# Mutating a minibinder against a DUF3887 domain-containing protein

The target is a DUF3887 domain-containing protein from an unclassified Geomicrobium.

Target sequence: MKHWVLIGIVTSLLLTGCQEQGSVNLSEAERFIDRMQSGEFKEAAEQISVDLKAHISPELIEDAWVTANERYGNVLQYDYVNTKFEDGFETIYFHGTVTDMQRLVSVSFNEQDDVIGFHFTHEE

Starting binder sequence: NIFEITEDEVDDLMNEFIYIYMRLFSKLKQQGMSSKEIYKMLSPFFKEIMRILKRLRKEFKKRKQ

Predicted starting complex, target first:
Amino acid sequence: MKHWVLIGIVTSLLLTGCQEQGSVNLSEAERFIDRMQSGEFKEAAEQISVDLKAHISPELIEDAWVTANERYGNVLQYDYVNTKFEDGFETIYFHGTVTDMQRLVSVSFNEQDDVIGFHFTHEE
Amino acid sequence: NIFEITEDEVDDLMNEFIYIYMRLFSKLKQQGMSSKEIYKMLSPFFKEIMRILKRLRKEFKKRKQ
């Protein structure tokens, strides 16, 4: 067996492993935020776990999002910060910058990759 | 003063409550309770708290006009 083929296989496995340790649901978290920013609250609500949809309506998501924007301004860009795995949940954190303040947004996922939490806070 | 609640604090409490509720629901589900049992147990509490917070927010908006 050629030496170069073995090196290529090992390198490919390492790159794949490193990529998977970052975040499982980063794209879905970004999509959830983008939908709220675009006023697509029905679409954002579809990402919510079916178990929670009876309580977490599109209207509730809209109210939470609009209220945060009224107090802290509209954020034009959210930047990924960190991912934490706690109690079988994945929480993905973002910072958004407006004028004199940092918006803190997190989106949490269960093992079925459904949204089971969102949190909008701020820091000065 | 611990009895002074501002409009911003009401908005923050609403966001925190929604977050805590979703986490509590999901933890109970993870521990083996059915969604039906969790909903039946928590729904009246969730609805009442949301009603109170929305009323407080509405009251503070009227006073700012």

All structures and binding effects here are predictions from computer-modelled interfaces, not measurements.

## K29L/S43A

Binder K29, on the first helix, forms a salt bridge with target D51, while S43, on the second, grazes target H55. What happens when they become leucine and alanine?

The candidate is predicted to bind about as well, so the starting design remains the running best. L29 still rests against target D51, A43 has no lasting contact, and binder D12 loses its hydrogen bond to target Y72. The salt bridge appears dispensable.

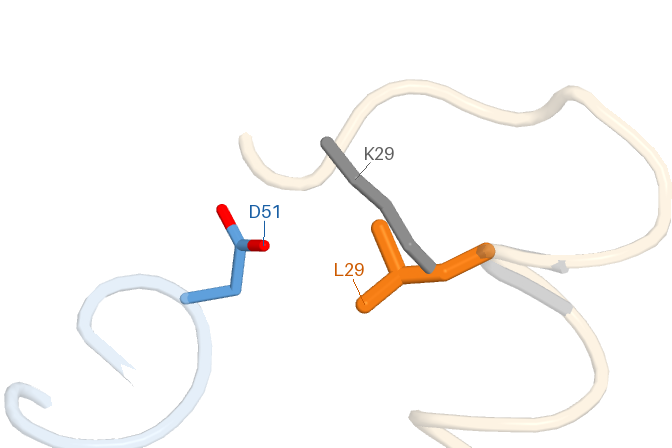
K29L beside target D51, with the old side chain in gray, the new one in orange and the target in blue. The close-ups each come from a single predicted structure, whose polar contacts are dashed; the description keeps to bonds found in a majority of the models.

## F25S/F46L

Binder F25, on the first helix, lies against target D51, L52 and H55, and F46 meets that histidine from the second. How do serine and leucine fare in place of these rings?

Predicted binding is far worse, and both mutations are dropped. The binder cannot be placed reliably on the target. Loss of aromatic packing is a plausible cause, though neither mutation can be singled out.

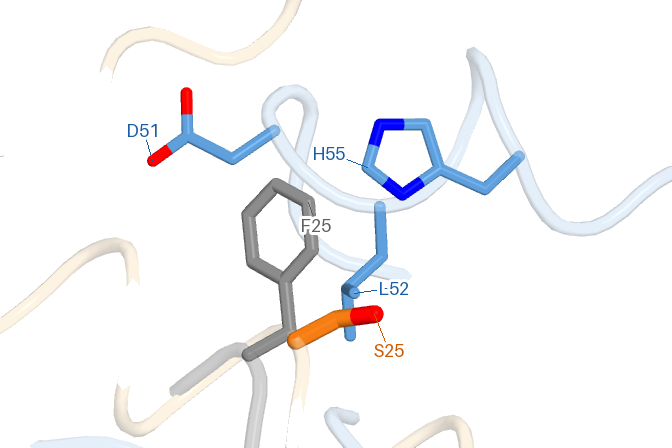
F25S with target D51, L52 and H55.

## D8N/K27E/K29R

Along the first helix, binder D8, K27 and K29 form salt bridges with target R71, D87 and D51, respectively. What follows from removing the first charge, reversing the second and keeping the third?

Predicted binding hardly moves, and the running best stays. N8 still touches target R71, E27 leans on target F89, and R29 preserves the bridge to target D51. The lost charge pairs may be worth little, as is common where water competes for them.

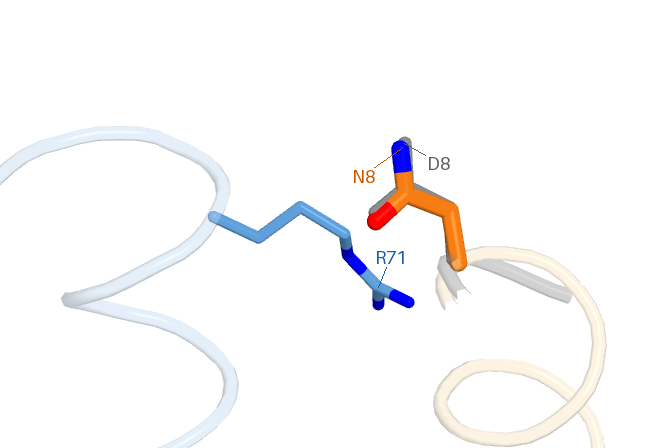
D8N next to target R71.

## Y21F

Binder Y21, midway along the first helix, both touches and hydrogen-bonds to target H55. Does removing its hydroxyl matter?

This candidate is predicted to bind much like the running best and is not kept. F21 stays against target H55, which binder S43 now also contacts. The ring seems sufficient without the hydrogen bond.

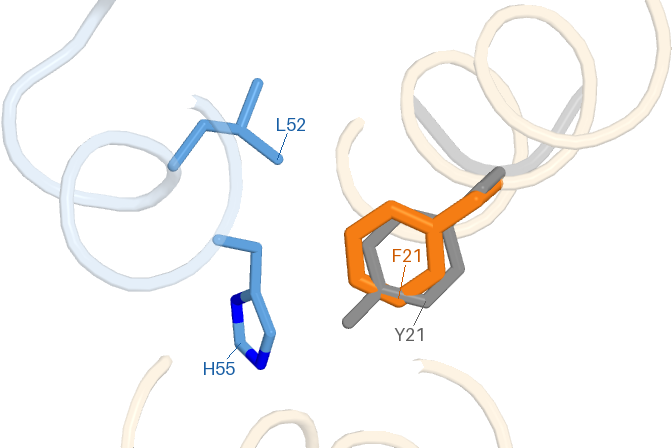
Y21F with target L52 and H55.

## N15W/E16S/F46R

Binder N15 skims target H119 and F120, E16 hydrogen-bonds to target H119, and F46 rests on target H55. What do a bulky tryptophan, a small serine and a charged arginine do here?

Together they are predicted to bind worse and are discarded. W15 reaches target L60, D63 and A64, but S16 and R46 scarcely meet their former partners, and binder I18 leaves target F118. These losses may outweigh what the tryptophan adds.

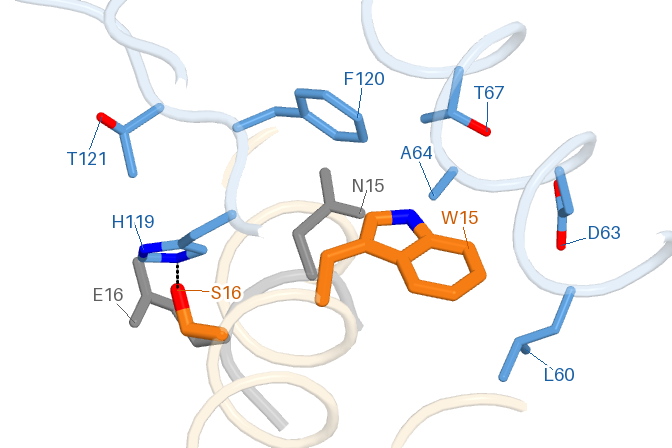
N15W and E16S among target L60, D63, A64, T67, H119, F120 and T121.

## M22Y/Q30K/R57N

Binder M22 nestles among target L52, I56, I116, G117 and F118. Q30 hydrogen-bonds to the backbone of target D87, and R57, on the second helix, makes polar contacts with target D63 and T67. How does the interface respond to tyrosine, lysine and asparagine?

The candidate is predicted to bind far worse, with no trustworthy bound arrangement, and is rejected. A rigid tyrosine may not fit the hydrophobic patch that flexible methionine fills, although the other mutations could contribute.

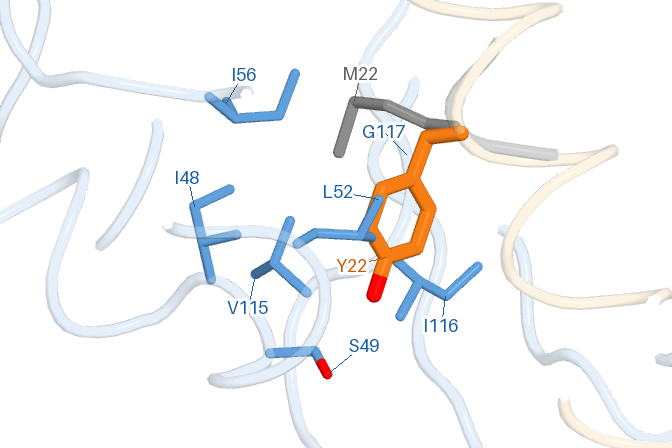
M22Y, laid onto the earlier design's pose, near target I48, L52, I56, I116 and G117.

## D12S

Binder D12, early in the first helix, hydrogen-bonds to target Y72. What changes with a shorter, uncharged serine?

Predicted binding is essentially unchanged, so aspartate stays. S12 only brushes target Y72, suggesting that this hydrogen bond adds little to the starting design.

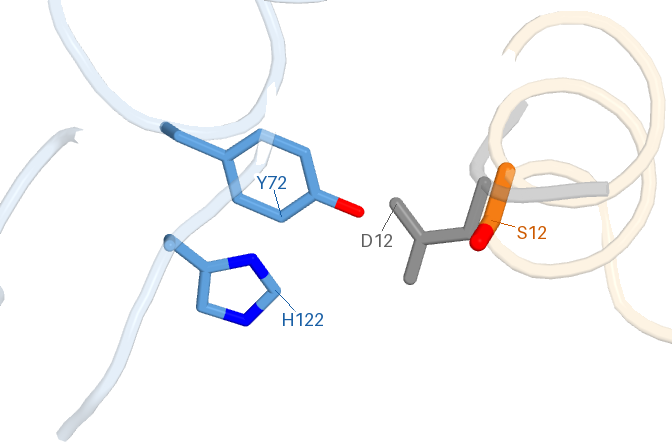
D12S with target Y72 and H122.

## D11M

Binder D11, on the first helix, sits against target T67. How does a longer, nonpolar methionine compare?

It is predicted to bind better, and D11M enters the running best. M11 spans target T67, E70 and R71, and binder D12 now contacts that arginine too, although binder R57 loses its bridge to target D63. Methionine probably covers the carbon-rich stems of these polar residues while removing a negative charge near target E70.

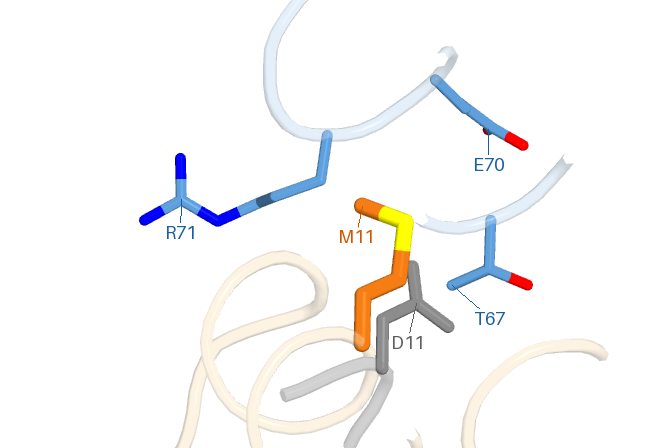
D11M with target T67, E70 and R71.

## Y39H

Binder Y39, on the second helix, leans on target H55. What comes of a smaller, more polar ring?

The candidate is predicted to bind about equally well and is set aside. H39 hydrogen-bonds to target H55 and the backbone of target D51, but binder Y21 loses its hydrogen bond to target H55 and binder F25 its packing there. Gains and losses may cancel.

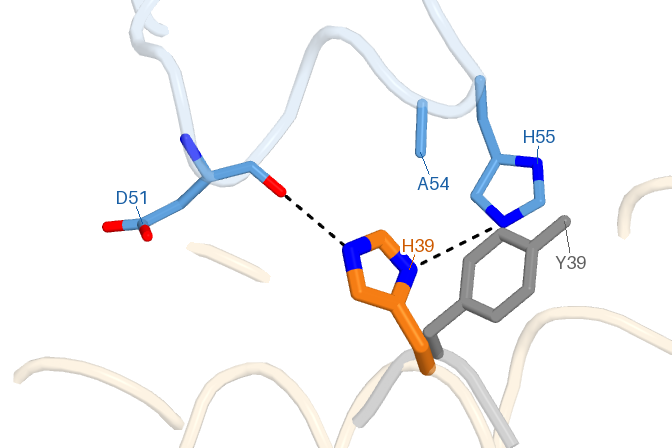
Y39H with target D51, A54 and H55.

## I18A/F25I/K27Y

On the first helix, binder I18 contacts target L60 and F118, F25 covers target D51, L52 and H55, and K27 pairs with target D87 while touching target F89. What is the effect of alanine, isoleucine and tyrosine?

Binding is predicted to be far worse, and none is retained. A18 loses its hydrophobic partners, I25 lies against target L52, H55 and I56, and Y27 finds no stable contact. Shrinking central hydrophobic side chains probably loosens the fit, but the blame cannot be apportioned.

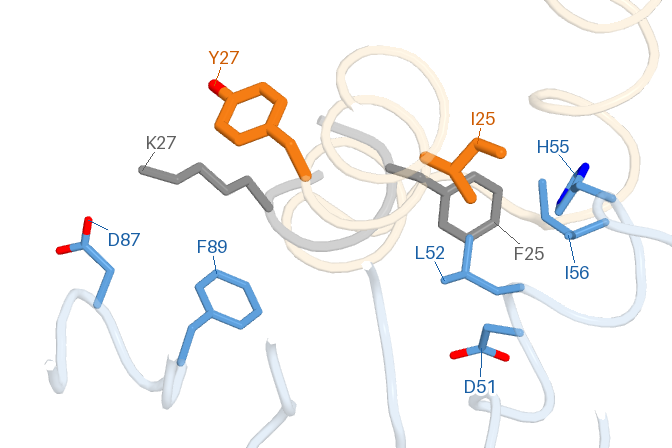
F25I and K27Y with target D51, L52, H55, I56, D87 and F89.

## E16R/Q30E

Binder E16 hydrogen-bonds to target H119, while Q30 bonds to the backbone of target D87 and touches target F89. What if the first turns positive and the second negative?

The pair is predicted to bind worse, leaving the running best in place. R16 trades target H119 for a salt bridge with target E123, and E30 hardly reaches the target loop. Repulsion from target D87, loss of the histidine contact, or both could be responsible.

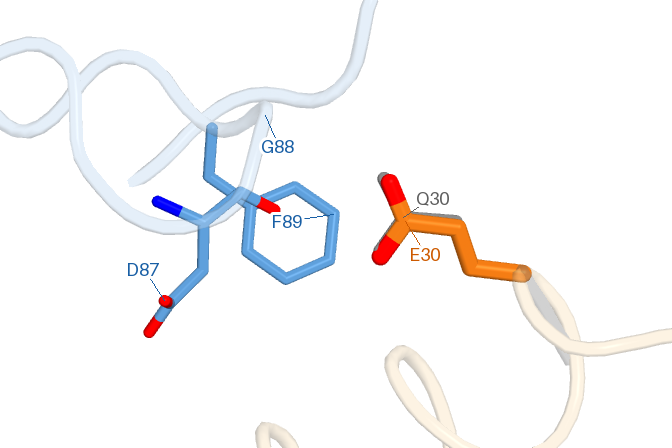
Q30E near target D87, G88 and F89.

## Q30L

Binder Q30, late in the first helix, combines its backbone bond at target D87 with packing against target F89. How does leucine, whose side chain cannot hydrogen-bond, perform?

Predicted binding holds level, and glutamine stays. L30 keeps the contact with target F89, so the hydrogen bond looks optional when that packing survives.

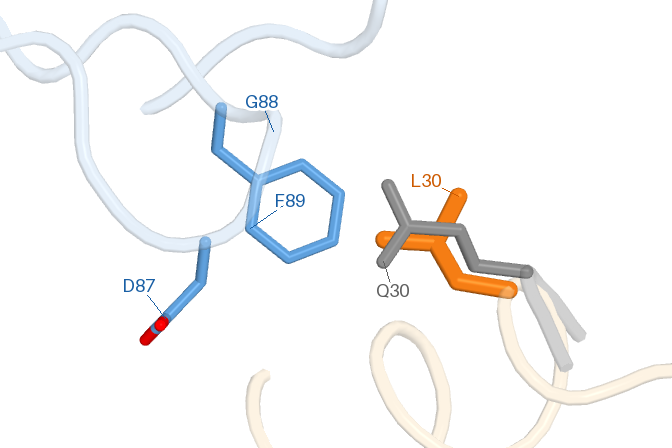
Q30L near target D87, G88 and F89.

## M14F/R57K

Binder M14, on the first helix, only grazes target T67, while R57 hydrogen-bonds to that threonine and now bridges to target E70. Where do phenylalanine and lysine take the design?

This candidate is predicted to bind better and becomes the running best. F14 lies across target D63, A64 and T67, and binder N15 gains contact with target A64. K57 keeps the hydrogen bond but not the bridge. The ring's broader coverage of the target helix is a likely benefit, though it is not tested alone.

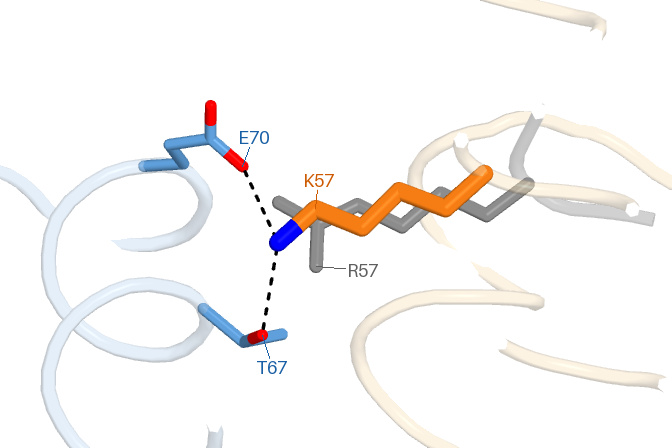
R57K with target T67 and E70.

## R23M/Y39H/K47E

Binder R23, on the first helix, scarcely reaches target I116. On the second, Y39 touches target H55 and K47 has no regular partner. What do methionine, histidine and glutamate bring?

Predicted binding is better, and all three join the running best. M23 settles on target F89 and I116, H39 bonds to the backbone of target D51, and binder E47, S43 and F46 gain contacts with target H55. Methionine plausibly suits its hydrophobic neighbours better than arginine. Y39H alone made no clear difference earlier, which points to the other mutations or to the combination.

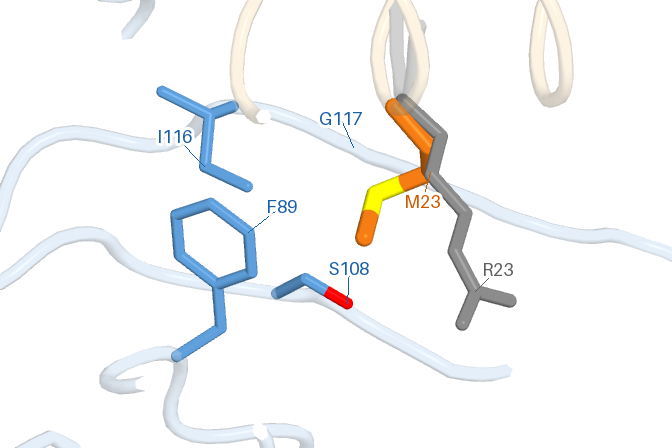
R23M with target F89, S108, I116 and G117.

## F25Y/Q30K

Binder F25 now rests on target D51 and L52, and Q30 still engages target D87 and F89. What results from adding a hydroxyl to one and a positive charge at the other?

The candidate is predicted to bind worse and is dropped. Y25 bonds to the backbone of target D51, and K30 bridges to target E111. However, binder H39 loses its own bond to that backbone, and binder S43 and F46 lose interactions with target H55. The new bonds may come at the second helix's expense.

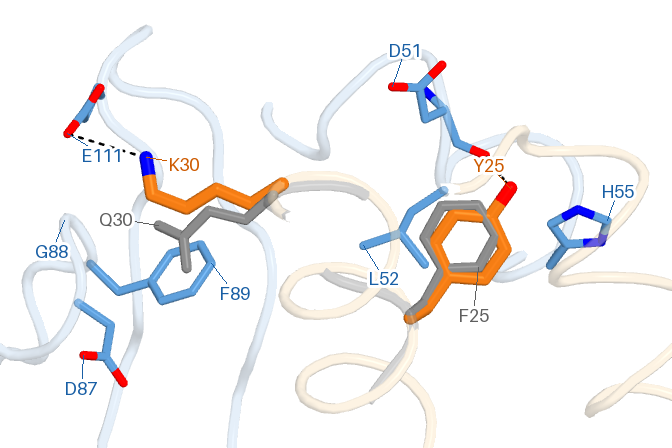
F25Y and Q30K with target D51, L52, H55, D87, F89 and E111.

## N15L/Y21F/F25Y

Binder N15 hydrogen-bonds to the backbone of target A64, Y21 contacts target H55 and I56, and F25 contacts target D51 and L52. How do leucine, phenylalanine and tyrosine work together?

They are predicted to bind about as well as the running best, which stands. L15 fits among target A64, T67, A68 and F120, while F21 retains only target H55. Y25 again takes over the target D51 backbone bond from binder H39. The leucine's packing might offset a cost elsewhere, or each mutation may matter little.

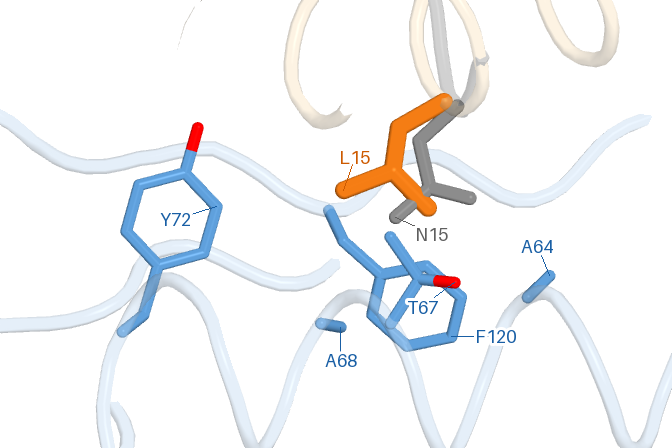
N15L with target A64, T67, A68, Y72 and F120.

## D12S/Y19V/M50E

Binder D12 now bridges to target R71 as well as bonding to target Y72. Y19, on the same helix, lies against target H119, and M50, on the second, brushes target L60. What happens with serine, valine and glutamate?

Predicted binding is far worse, so the running best is retained. S12 makes only faint contacts, V19 still meets target H119, and E50 has no steady partner. Binder M11 and F14 also lose some packing. D12S was tolerated before the salt bridge was present, so it may cost more now, but the lost ring or the new charge could matter as much.

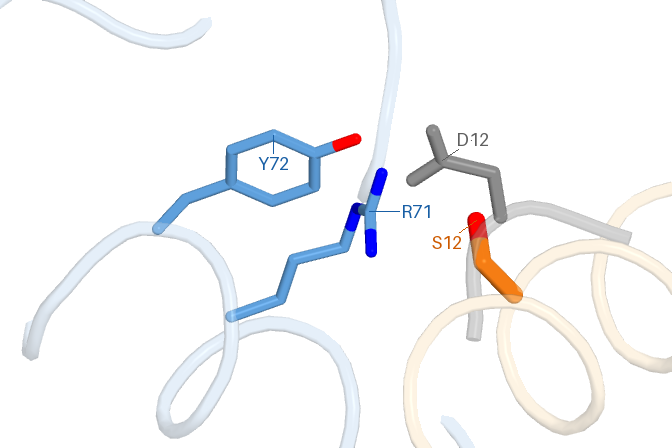
D12S with target R71 and Y72.

## Q30K

Binder Q30 still bonds to the backbone of target D87 and rests on target F89. What does lysine do on its own?

The candidate is predicted to bind about the same and is not adopted. K30 touches target D87 and F89 and bridges to target E111, apparently an even trade. The setback with F25Y/Q30K therefore probably comes from the tyrosine or from the pairing.

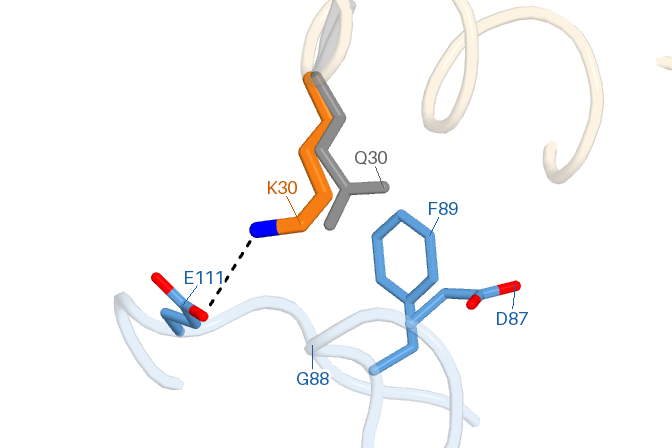
Q30K with target D87, G88, F89 and E111.

## The resulting design and what the target wants

The overall best carries D11M/M14F/R23M/Y39H/K47E/R57K and is predicted to bind far better than the starting design.

Final binder sequence: NIFEITEDEVMDLFNEFIYIYMMLFSKLKQQGMSSKEIHKMLSPFFEEIMRILKRLKKEFKKRKQ

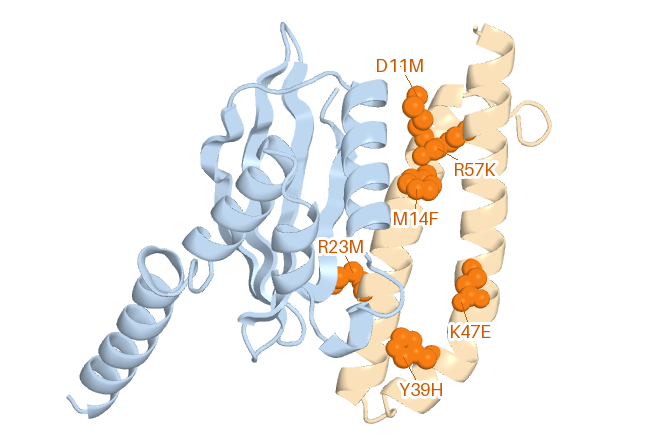
The final complex, with the target pale blue, the binder pale orange and side chains that differ from the start as orange spheres.

The predictions favor a well-filled hydrophobic face on the binder's first helix. At its centre are isoleucine at 18 against target L60 and F118, flexible methionine at 22 among target L52, I56 and I116 to F118, and phenylalanine at 25 against target D51 and L52. The favored designs extend this face with methionine at 11 and phenylalanine at 14 around target T67, and methionine at 23 on target F89 and I116. Only D11M shows its benefit in isolation.

Around that face, the predictions favor keeping binder E16 and Y19 beside target H119, D12 beside target R71, and the second helix's H39, S43, F46 and E47 around target D51 and H55, though this evidence comes from combined mutations. Binder position 21 accepts tyrosine or phenylalanine, and position 30 accepts glutamine, leucine or lysine, each touching target F89.

The predictions disfavor combinations that shrink binder positions 18, 19 or 25, put tyrosine at 22, remove the ring at 46, replace E16, or place glutamate at 30 or 50. Gaining or losing a peripheral hydrogen bond or salt bridge often leaves predicted binding unchanged, whereas every improvement comes with added nonpolar packing.